The target is a bacterial acyl-carrier protein, and the binder is an antibody Fv.

Target sequence: MADAALKDQLKAIISKATGGAVSVAAIGDDVALMDLGVDSMAALEVVMELEMQFGVSITDMEAGKEAFTSINSLANFVEANRS

Starting antibody, heavy chain (H:) and light chain (L:), each numbered sequentially: VH: QVQLVQSGAEVKKPGSSVKVSCKASGGTFSTYLISWVRQAPGQGLEWMGWISPLFDLTNYAQKFQGRVIITADESSNTAYMELNSLKSEDTAVYYCAKHAYFRDDDNPGVLVSVIDIWGQGTMVTVSS VL: DIVLTQTPLSLPVSLGDQASISCRSSQSVLDSNGRTYLHWYLQKPGQSPKLLIYKISDRASGVPDRFSGSGSGTDFTLKISRVEAEDLGVYFCSQSNFLKWVTFGAGTKLELK

Backbone model:
């Protein structure tokens, strides 16, 4: 289970990747990120941030789609893959 | 040791199309951001666009929108650039190149993207 | 759209000379969405371009310390403190905005007198 601190960090990363168009407050833990308007360009920036901040790489398209479902799924992915 | 190896030189007639390949090795291809840049003889460098293979996401320079198609095949670690409706002005060396990313220490949270590793280039000659 | 103007277009030198190449951007490299950055490339005869300087002043791996970059706003300079034969070629400045676009200057040919 990912802790709340990690989820808060991920919400900040996503909000920044959208240029602030999606506020941190709008990002619920189970809300589908696609429903918030997180597009592929923002997702690409988030992937780069995950590698730089957590040393976690998304290298497979299917794993990427699954990880980007929600904050909960993304946080679980980071916890499972960070060293 | 990321390396980009491109397909060989081509001679094309006006009105035809060309598709140049760029095979990557020495890393994880899906995570790359690959640009195509061309250089007409005796001229400068002209950015055409990039692809992210992971998302199959492209971004084209305005000049080339409608004529260029950039694709990637993850199974072969190869990016492609196809240029349609060729004219003599399209005679150039076409490069693929991989971006690198750095964090700006003065502005945390700002990523710097820079083209770092270049393929050897592919000469495309368009003549009647 | 950003235009990069390099001067001079041709720079004849003798080996051992100091060389200085200017790049001027049509707009400030700082914008409301974050910093755009200026980079320098060297293309030796018959070769692909190679990254020389990134983020205005940071040398790429393996680049000798005789190369230095500086500048701010719209005015940027590449200096070579002592030109060697391996430094001959065409120097390009380049400006990029993360994931949005890349542009290049027209180049400066560093050549022997």

Every structure here is a computed model, and every verdict on binding was read from those models and their interface scores, not measured in a laboratory.

## Trial 1: H:F55V + H:R103F + H:L111I

This variant carried H:F55V, H:R103F and H:L111I, and it was strongly disfavored by the calculation. In the starting design, H:Phe55 in CDR-H2 packed against target Ala43, Leu44 and Val47. In CDR-H3, H:Arg103 formed a salt bridge with target Glu49 and lay against Met52, while H:Leu111 covered target Met48 and Met52. With all three replaced, the model could no longer place the antibody reliably, so no new contacts can be read. Losing the aromatic ring and the positive charge together may have been costly, but the trial cannot divide the blame. The starting design remained the working design.

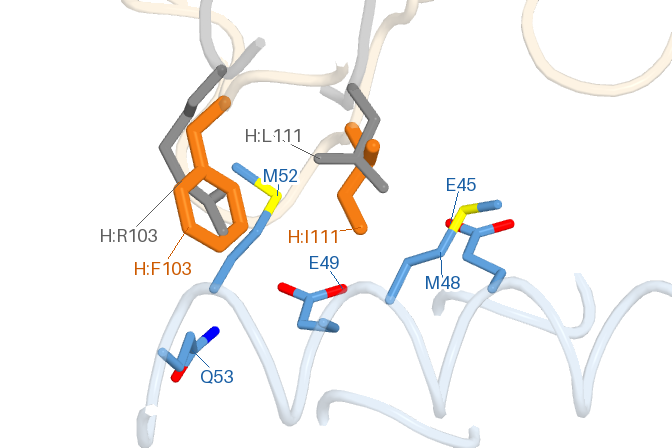
Close-up of H:L111I and H:R103F, with the old side chains in gray, the new ones in orange and target residues, including Glu49, Met48 and Met52, in blue. Throughout, dashed lines are the polar contacts of just the one model drawn; a bond that most other predictions lack is treated as absent in the text.

## Trial 2: H:L54V + H:F102Y

The substitutions H:L54V and H:F102Y were predicted to be deleterious together. H:Leu54, in CDR-H2, had packed on target Ile58, Thr59 and Asp60; the shorter valine kept only Ile58. H:Phe102 in CDR-H3 had merely grazed target Met52, and tyrosine did the same. Elsewhere, H:Thr31 lost its packing on target Thr59, while L:Leu99 picked up target Met48. The smaller side chain at 54 probably reached less of the loop, though the pair was never separated. The working design stayed as it was.

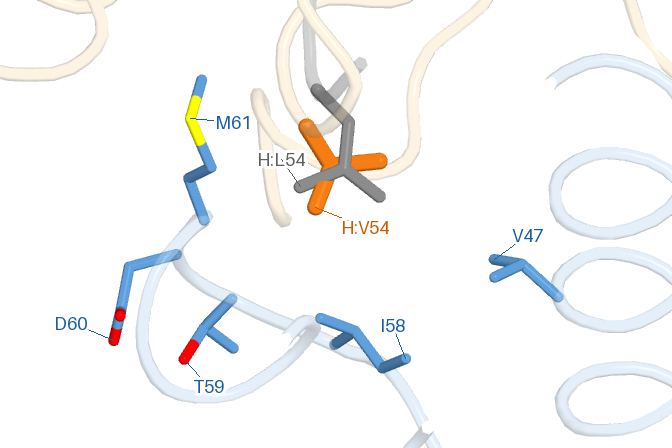
Close-up of H:L54V, with target residues Val47, Ile58, Thr59, Asp60 and Met61.

## Trial 3: H:R103N + L:L99F

For H:R103N with L:L99F, predicted binding was greatly reduced. H:Arg103 had supplied the salt bridge to target Glu49, and asparagine, being uncharged, cannot replace it. L:Leu99, in CDR-L3, had packed on target Met41 and Leu44, where phenylalanine is bulkier. Either change could have hurt, but the modelled complex was too uncertain to show how the new residues sat. Neither substitution was carried forward.

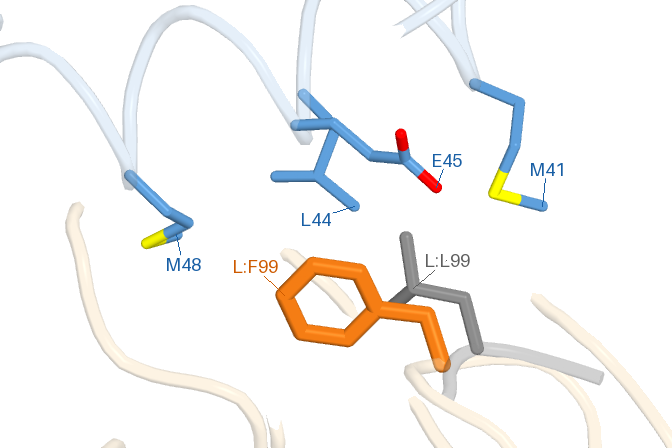
Close-up of L:L99F, with target residues Met41, Leu44, Glu45 and Met48.

## Trial 4: L:N97D

The single substitution L:N97D was predicted to be harmful. This CDR-L3 residue had no lasting contact with the target as asparagine and gained none as aspartate. The change swaps a neutral polar side chain for a negatively charged one of similar size, but the contacts do not explain why that mattered. Asparagine stayed in the working design.

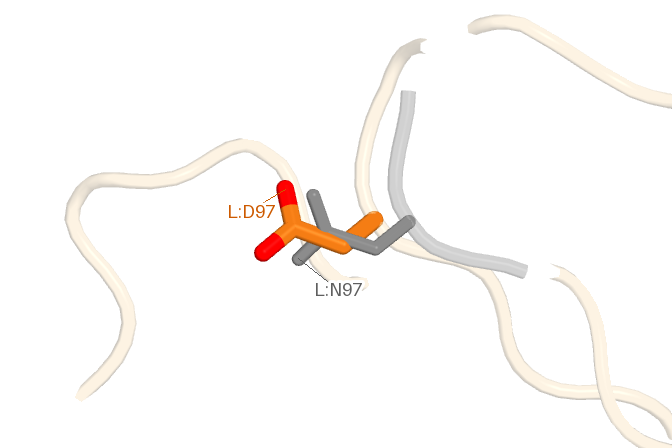
Close-up of L:N97D, with no target residue close enough to be drawn.

## Trial 5: H:G109W + H:L111V + L:F98W

Combining H:G109W, H:L111V and L:F98W was predicted to be severely deleterious. H:Gly109 had only brushed target Lys16 and Glu49, whereas H:Leu111 packed on target Met48 and Met52, and L:Phe98 on target Glu45 and Met48. The variant put large tryptophans at two positions and a smaller valine at the third. Crowding is a plausible cause, but the model gave no dependable placement to confirm it. The working design was unchanged.

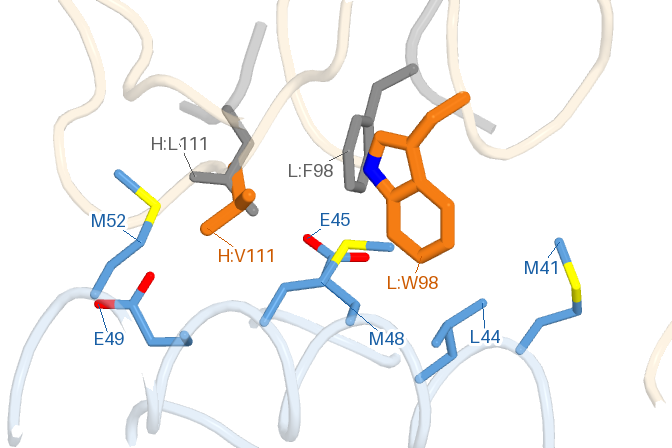
Close-up of H:L111V and L:F98W, with target residues including Met48, Glu45 and Met52.

## Trial 6: H:S30Y

H:S30Y was disfavored by the calculation. In CDR-H1, the side chain of H:Ser30 had hydrogen-bonded to the backbone of target Thr59. Tyrosine gave up that bond and packed on Thr59 instead. Its neighbors paid for it: H:Thr28, H:Thr31 and H:Leu54 all lost their packing on the same threonine, while L:Leu99 gained target Met48. The much larger side chain probably displaced several small contacts to make one. Serine was retained.

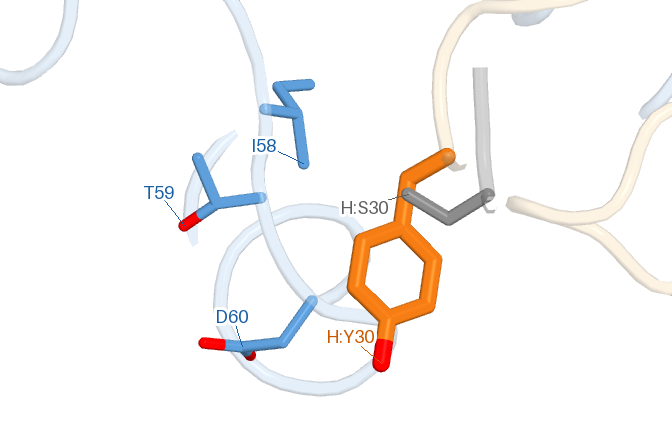
Close-up of H:S30Y, with target residues Ile58, Thr59 and Asp60.

## Trial 7: H:L54Q

H:L54Q, tested alone, was predicted to be deleterious. Leucine's packing on target Ile58, Thr59 and Asp60 gave way to glancing contact with target Val47, Ile58 and Met61. The hydrogen bond from H:Ser30 to the backbone of Thr59 disappeared too, as did H:Thr31's packing there. A polar amide is likely a poorer partner than leucine for the hydrophobic residues nearby. The working design kept leucine.

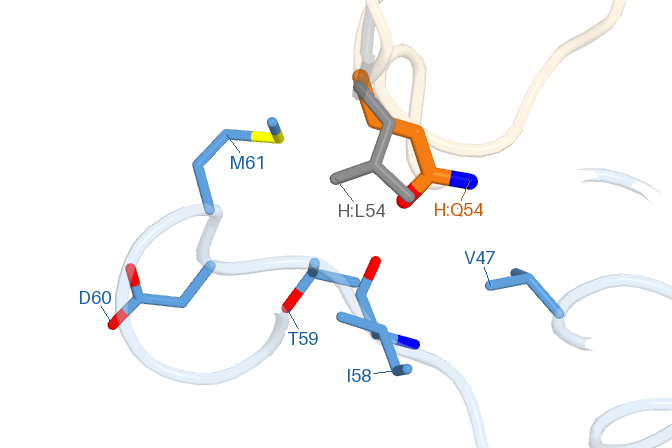
Close-up of H:L54Q, with target residues Val47, Ile58, Thr59, Asp60 and Met61.

## Trial 8: H:G109N + H:V110T + L:N33D

Predicted binding was improved by the trio H:G109N, H:V110T and L:N33D. In CDR-H3, H:Asn109 touched target Lys16 and Glu49 about as lightly as glycine had, and H:Thr110 came into slight contact with Lys16, which valine had not reached. L:Asp33, in CDR-L1, made no steady contact, like the asparagine before it. L:Leu99 gained packing on target Met48, while H:Arg103 lost its packing on Met52. Polar side chains may suit the surroundings of charged Lys16, but these contacts are too slight to settle the matter. All three substitutions entered the working design.

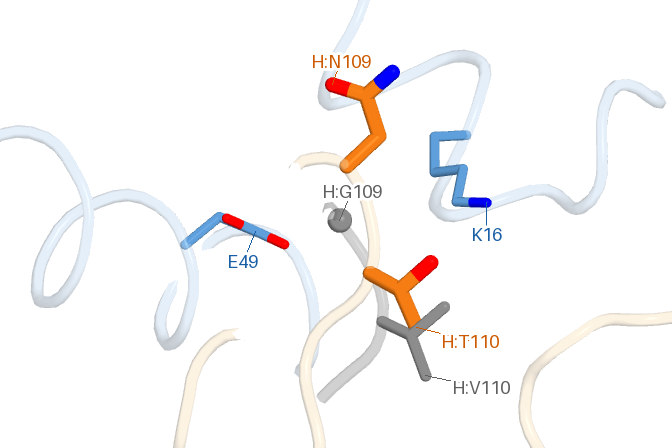
Close-up of H:G109N and H:V110T, with target residues Lys16 and Glu49.

## Trial 9: H:H99M

H:H99M was favored by the calculation. Neither histidine nor methionine at this CDR-H3 position held a steady contact with the target. Around it, H:Arg103 recovered its packing on target Met52, and H:Leu111 lost its packing on Met48. With one contact gained and one lost, the interface offers no clear explanation. Methionine joined the working design.

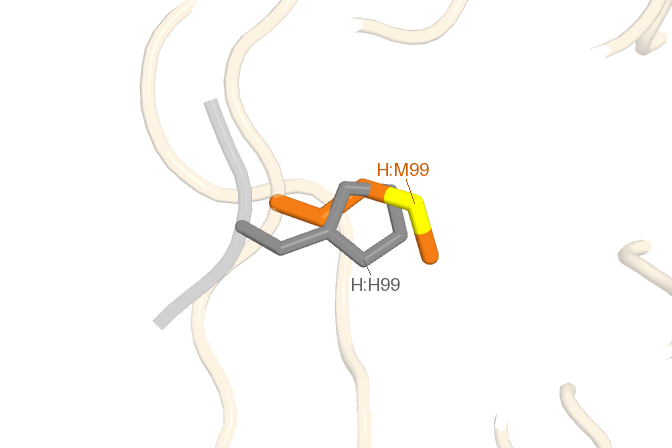
Close-up of H:H99M, with no target residue close enough to be drawn.

## Trial 10: H:N59W + H:N109L + L:R35L

The variant with H:N59W, H:N109L and L:R35L was predicted to be harmful. Two of its residues gained packing: H:Trp59 on target Met41, and H:Leu109 on target Ala12 and Lys16. L:Leu35, however, could not keep the salt bridge that L:Arg35 had formed with target Glu45. H:Leu111 regained target Met48, but L:Leu99 lost Leu44. Loss of the charge pair may have outweighed the added hydrophobic contact, though the three changes were not isolated. None was kept.

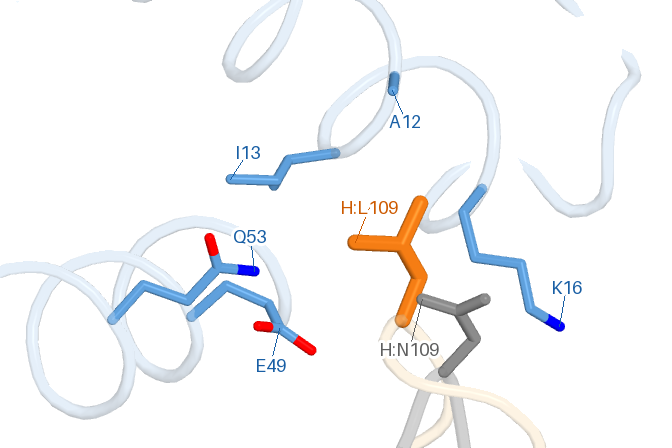
Close-up of H:N109L, with target residues including Ala12, Ile13 and Lys16.

## Trial 11: H:W50M

With H:W50M alone, predicted binding fell sharply. H:Trp50, in CDR-H2, had packed on target Met41 and Leu44. Methionine is also hydrophobic, but it lacks tryptophan's broad ring system and probably covers less of this surface. The model no longer gave a trustworthy placement, so its new contacts are unknown. Tryptophan stayed.

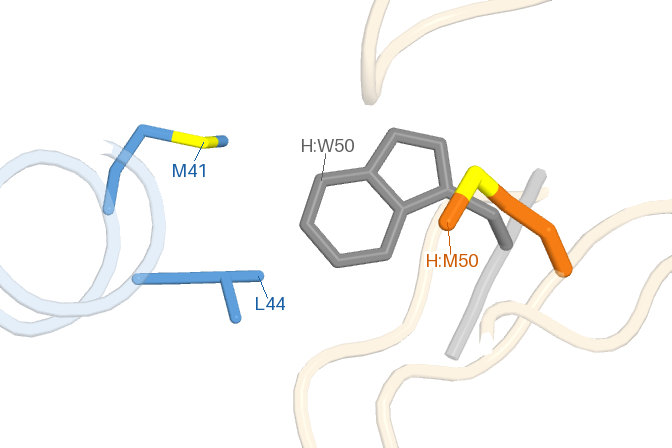
Close-up of H:W50M, with target residues Met41 and Leu44.

## Trial 12: H:S52G

H:S52G was predicted to be highly deleterious. H:Ser52 had packed on target Leu44, and glycine, with no side chain beyond a hydrogen, made no steady contact. H:Phe55 also lost target Met61 and H:Leu111 lost Glu49, although H:Leu54 gained Val47. The missing side chain probably left a gap at Leu44, but that small contact alone may not account for so large a drop. The working design held on to serine.

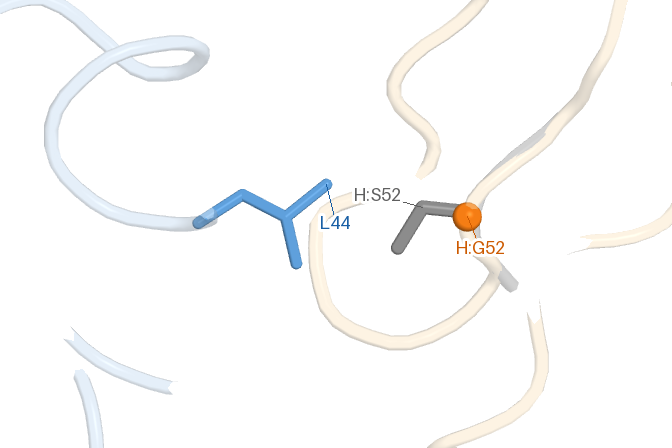
Close-up of H:S52G, with target residue Leu44.

## Trial 13: H:R103E + L:Y37F

The pair H:R103E and L:Y37F was predicted to be beneficial. H:Arg103 had bridged to target Glu49 and packed on Met52 and Gln53. H:Glu103 kept Met52 and gained a hydrogen bond to Gln53, but now sat near Glu49 with the same negative charge, which would normally be unfavorable. Nearby, the backbone of H:Pro108 hydrogen-bonded to target Lys16, and H:Asn109 packed on Ile13 and hydrogen-bonded to Gln53. These new polar contacts may have offset the lost salt bridge. L:Tyr37 made no steady target contact, nor did its phenylalanine replacement, and its share of the gain is unknown. Both substitutions were carried forward.

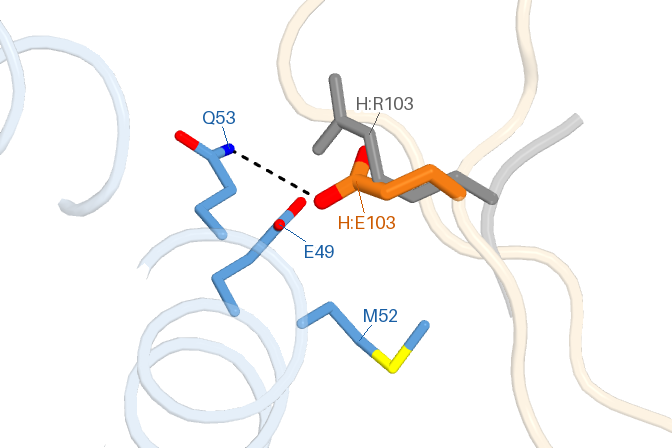
Close-up of H:R103E, with target residues Glu49, Met52 and Gln53.

## Trial 14: H:W50F + H:L54A + L:L99I

H:W50F, H:L54A and L:L99I together were strongly disfavored by the calculation. H:Phe50 still packed on target Met41 and Leu44, and L:Ile99 kept those two but lost Met48. H:Ala54 lost all steady contact, where leucine had covered target Ile58, Thr59, Asp60 and Met61. The contacts of H:Thr28, H:Ser30 and H:Thr31 with Thr59 vanished as well. Alanine was probably too small to hold this loop, although the other two changes may have contributed. The working design was left alone.

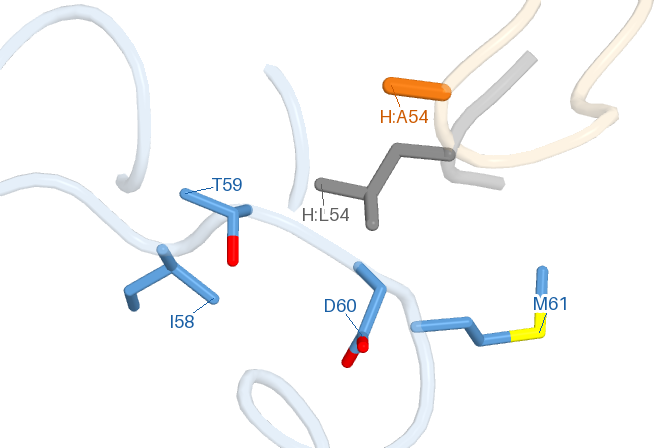
Close-up of H:L54A, with target residues Ile58, Thr59, Asp60 and Met61.

## Trial 15: H:T110Y + L:F98K

H:T110Y with L:F98K was predicted to be very harmful. H:Thr110 had hydrogen-bonded to target Lys16; tyrosine only skimmed Lys16 and Glu49. L:Lys98 gained a salt bridge with target Glu45 and a hydrogen bond to the backbone of Lys16, but gave up phenylalanine's packing on Glu45 and Met48. H:Asn109 lost Ile13, H:Leu111 lost Glu49, and L:Arg35 lost its hydrogen bond to the backbone of Lys16. The new polar contacts apparently did not make up for these losses. Neither substitution was adopted.

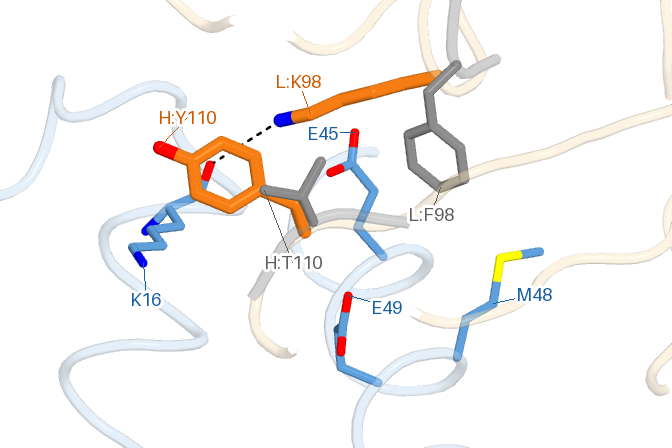
Close-up of L:F98K and H:T110Y, with target residues Lys16, Glu45, Met48 and Glu49.

## The final design

The best design overall is the one from trial 13, carrying H:H99M, H:R103E, H:G109N, H:V110T, L:N33D and L:Y37F. It is strongly favored over the starting antibody by the calculation.

Final antibody: VH: QVQLVQSGAEVKKPGSSVKVSCKASGGTFSTYLISWVRQAPGQGLEWMGWISPLFDLTNYAQKFQGRVIITADESSNTAYMELNSLKSEDTAVYYCAKMAYFEDDDNPNTLVSVIDIWGQGTMVTVSS VL: DIVLTQTPLSLPVSLGDQASISCRSSQSVLDSDGRTFLHWYLQKPGQSPKLLIYKISDRASGVPDRFSGSGSGTDFTLKISRVEAEDLGVYFCSQSNFLKWVTFGAGTKLELK

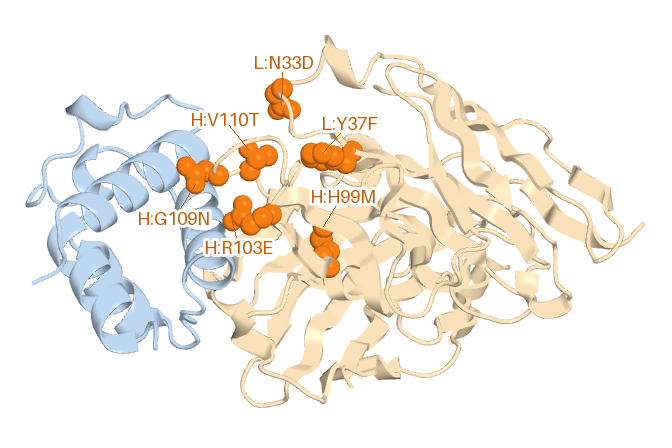
The whole final complex, with the target in pale blue, the binder in pale orange and the side chains that differ from the start as orange spheres.

## What this target wants from a binder

The predictions favor a hydrophobic core facing target Met41, Leu44, Val47 and Met48. H:Trp50 is the clearest anchor: methionine alone was very harmful, and phenylalanine appeared in another poor combination. H:Phe55, H:Leu111, L:Phe98 and L:Leu99 also serve this surface. Every replacement tried at these four fared badly, but always in company, so keeping them is the cautious choice. H:Ser52 should keep its small side chain, not be trimmed to glycine.

At the Thr59 loop, the predictions favor leucine at H:54, since glutamine failed alone and valine and alanine failed in combinations. They also favor a small hydrogen-bonding serine at H:30 over bulky tyrosine.

Near Lys16 and Gln53, polar residues at H:109 and H:110 look promising, while larger replacements there appeared only in losing combinations. L:Arg35 is worth keeping for its charge pairing with Glu45. At H:103, glutamate came with a gain despite its closeness to Glu49, whereas phenylalanine and asparagine came with losses; none was tested alone. Finally, L:N97D and H:H99M are reminders that residues without steady target contact can still shift a prediction, for reasons the contacts do not reveal.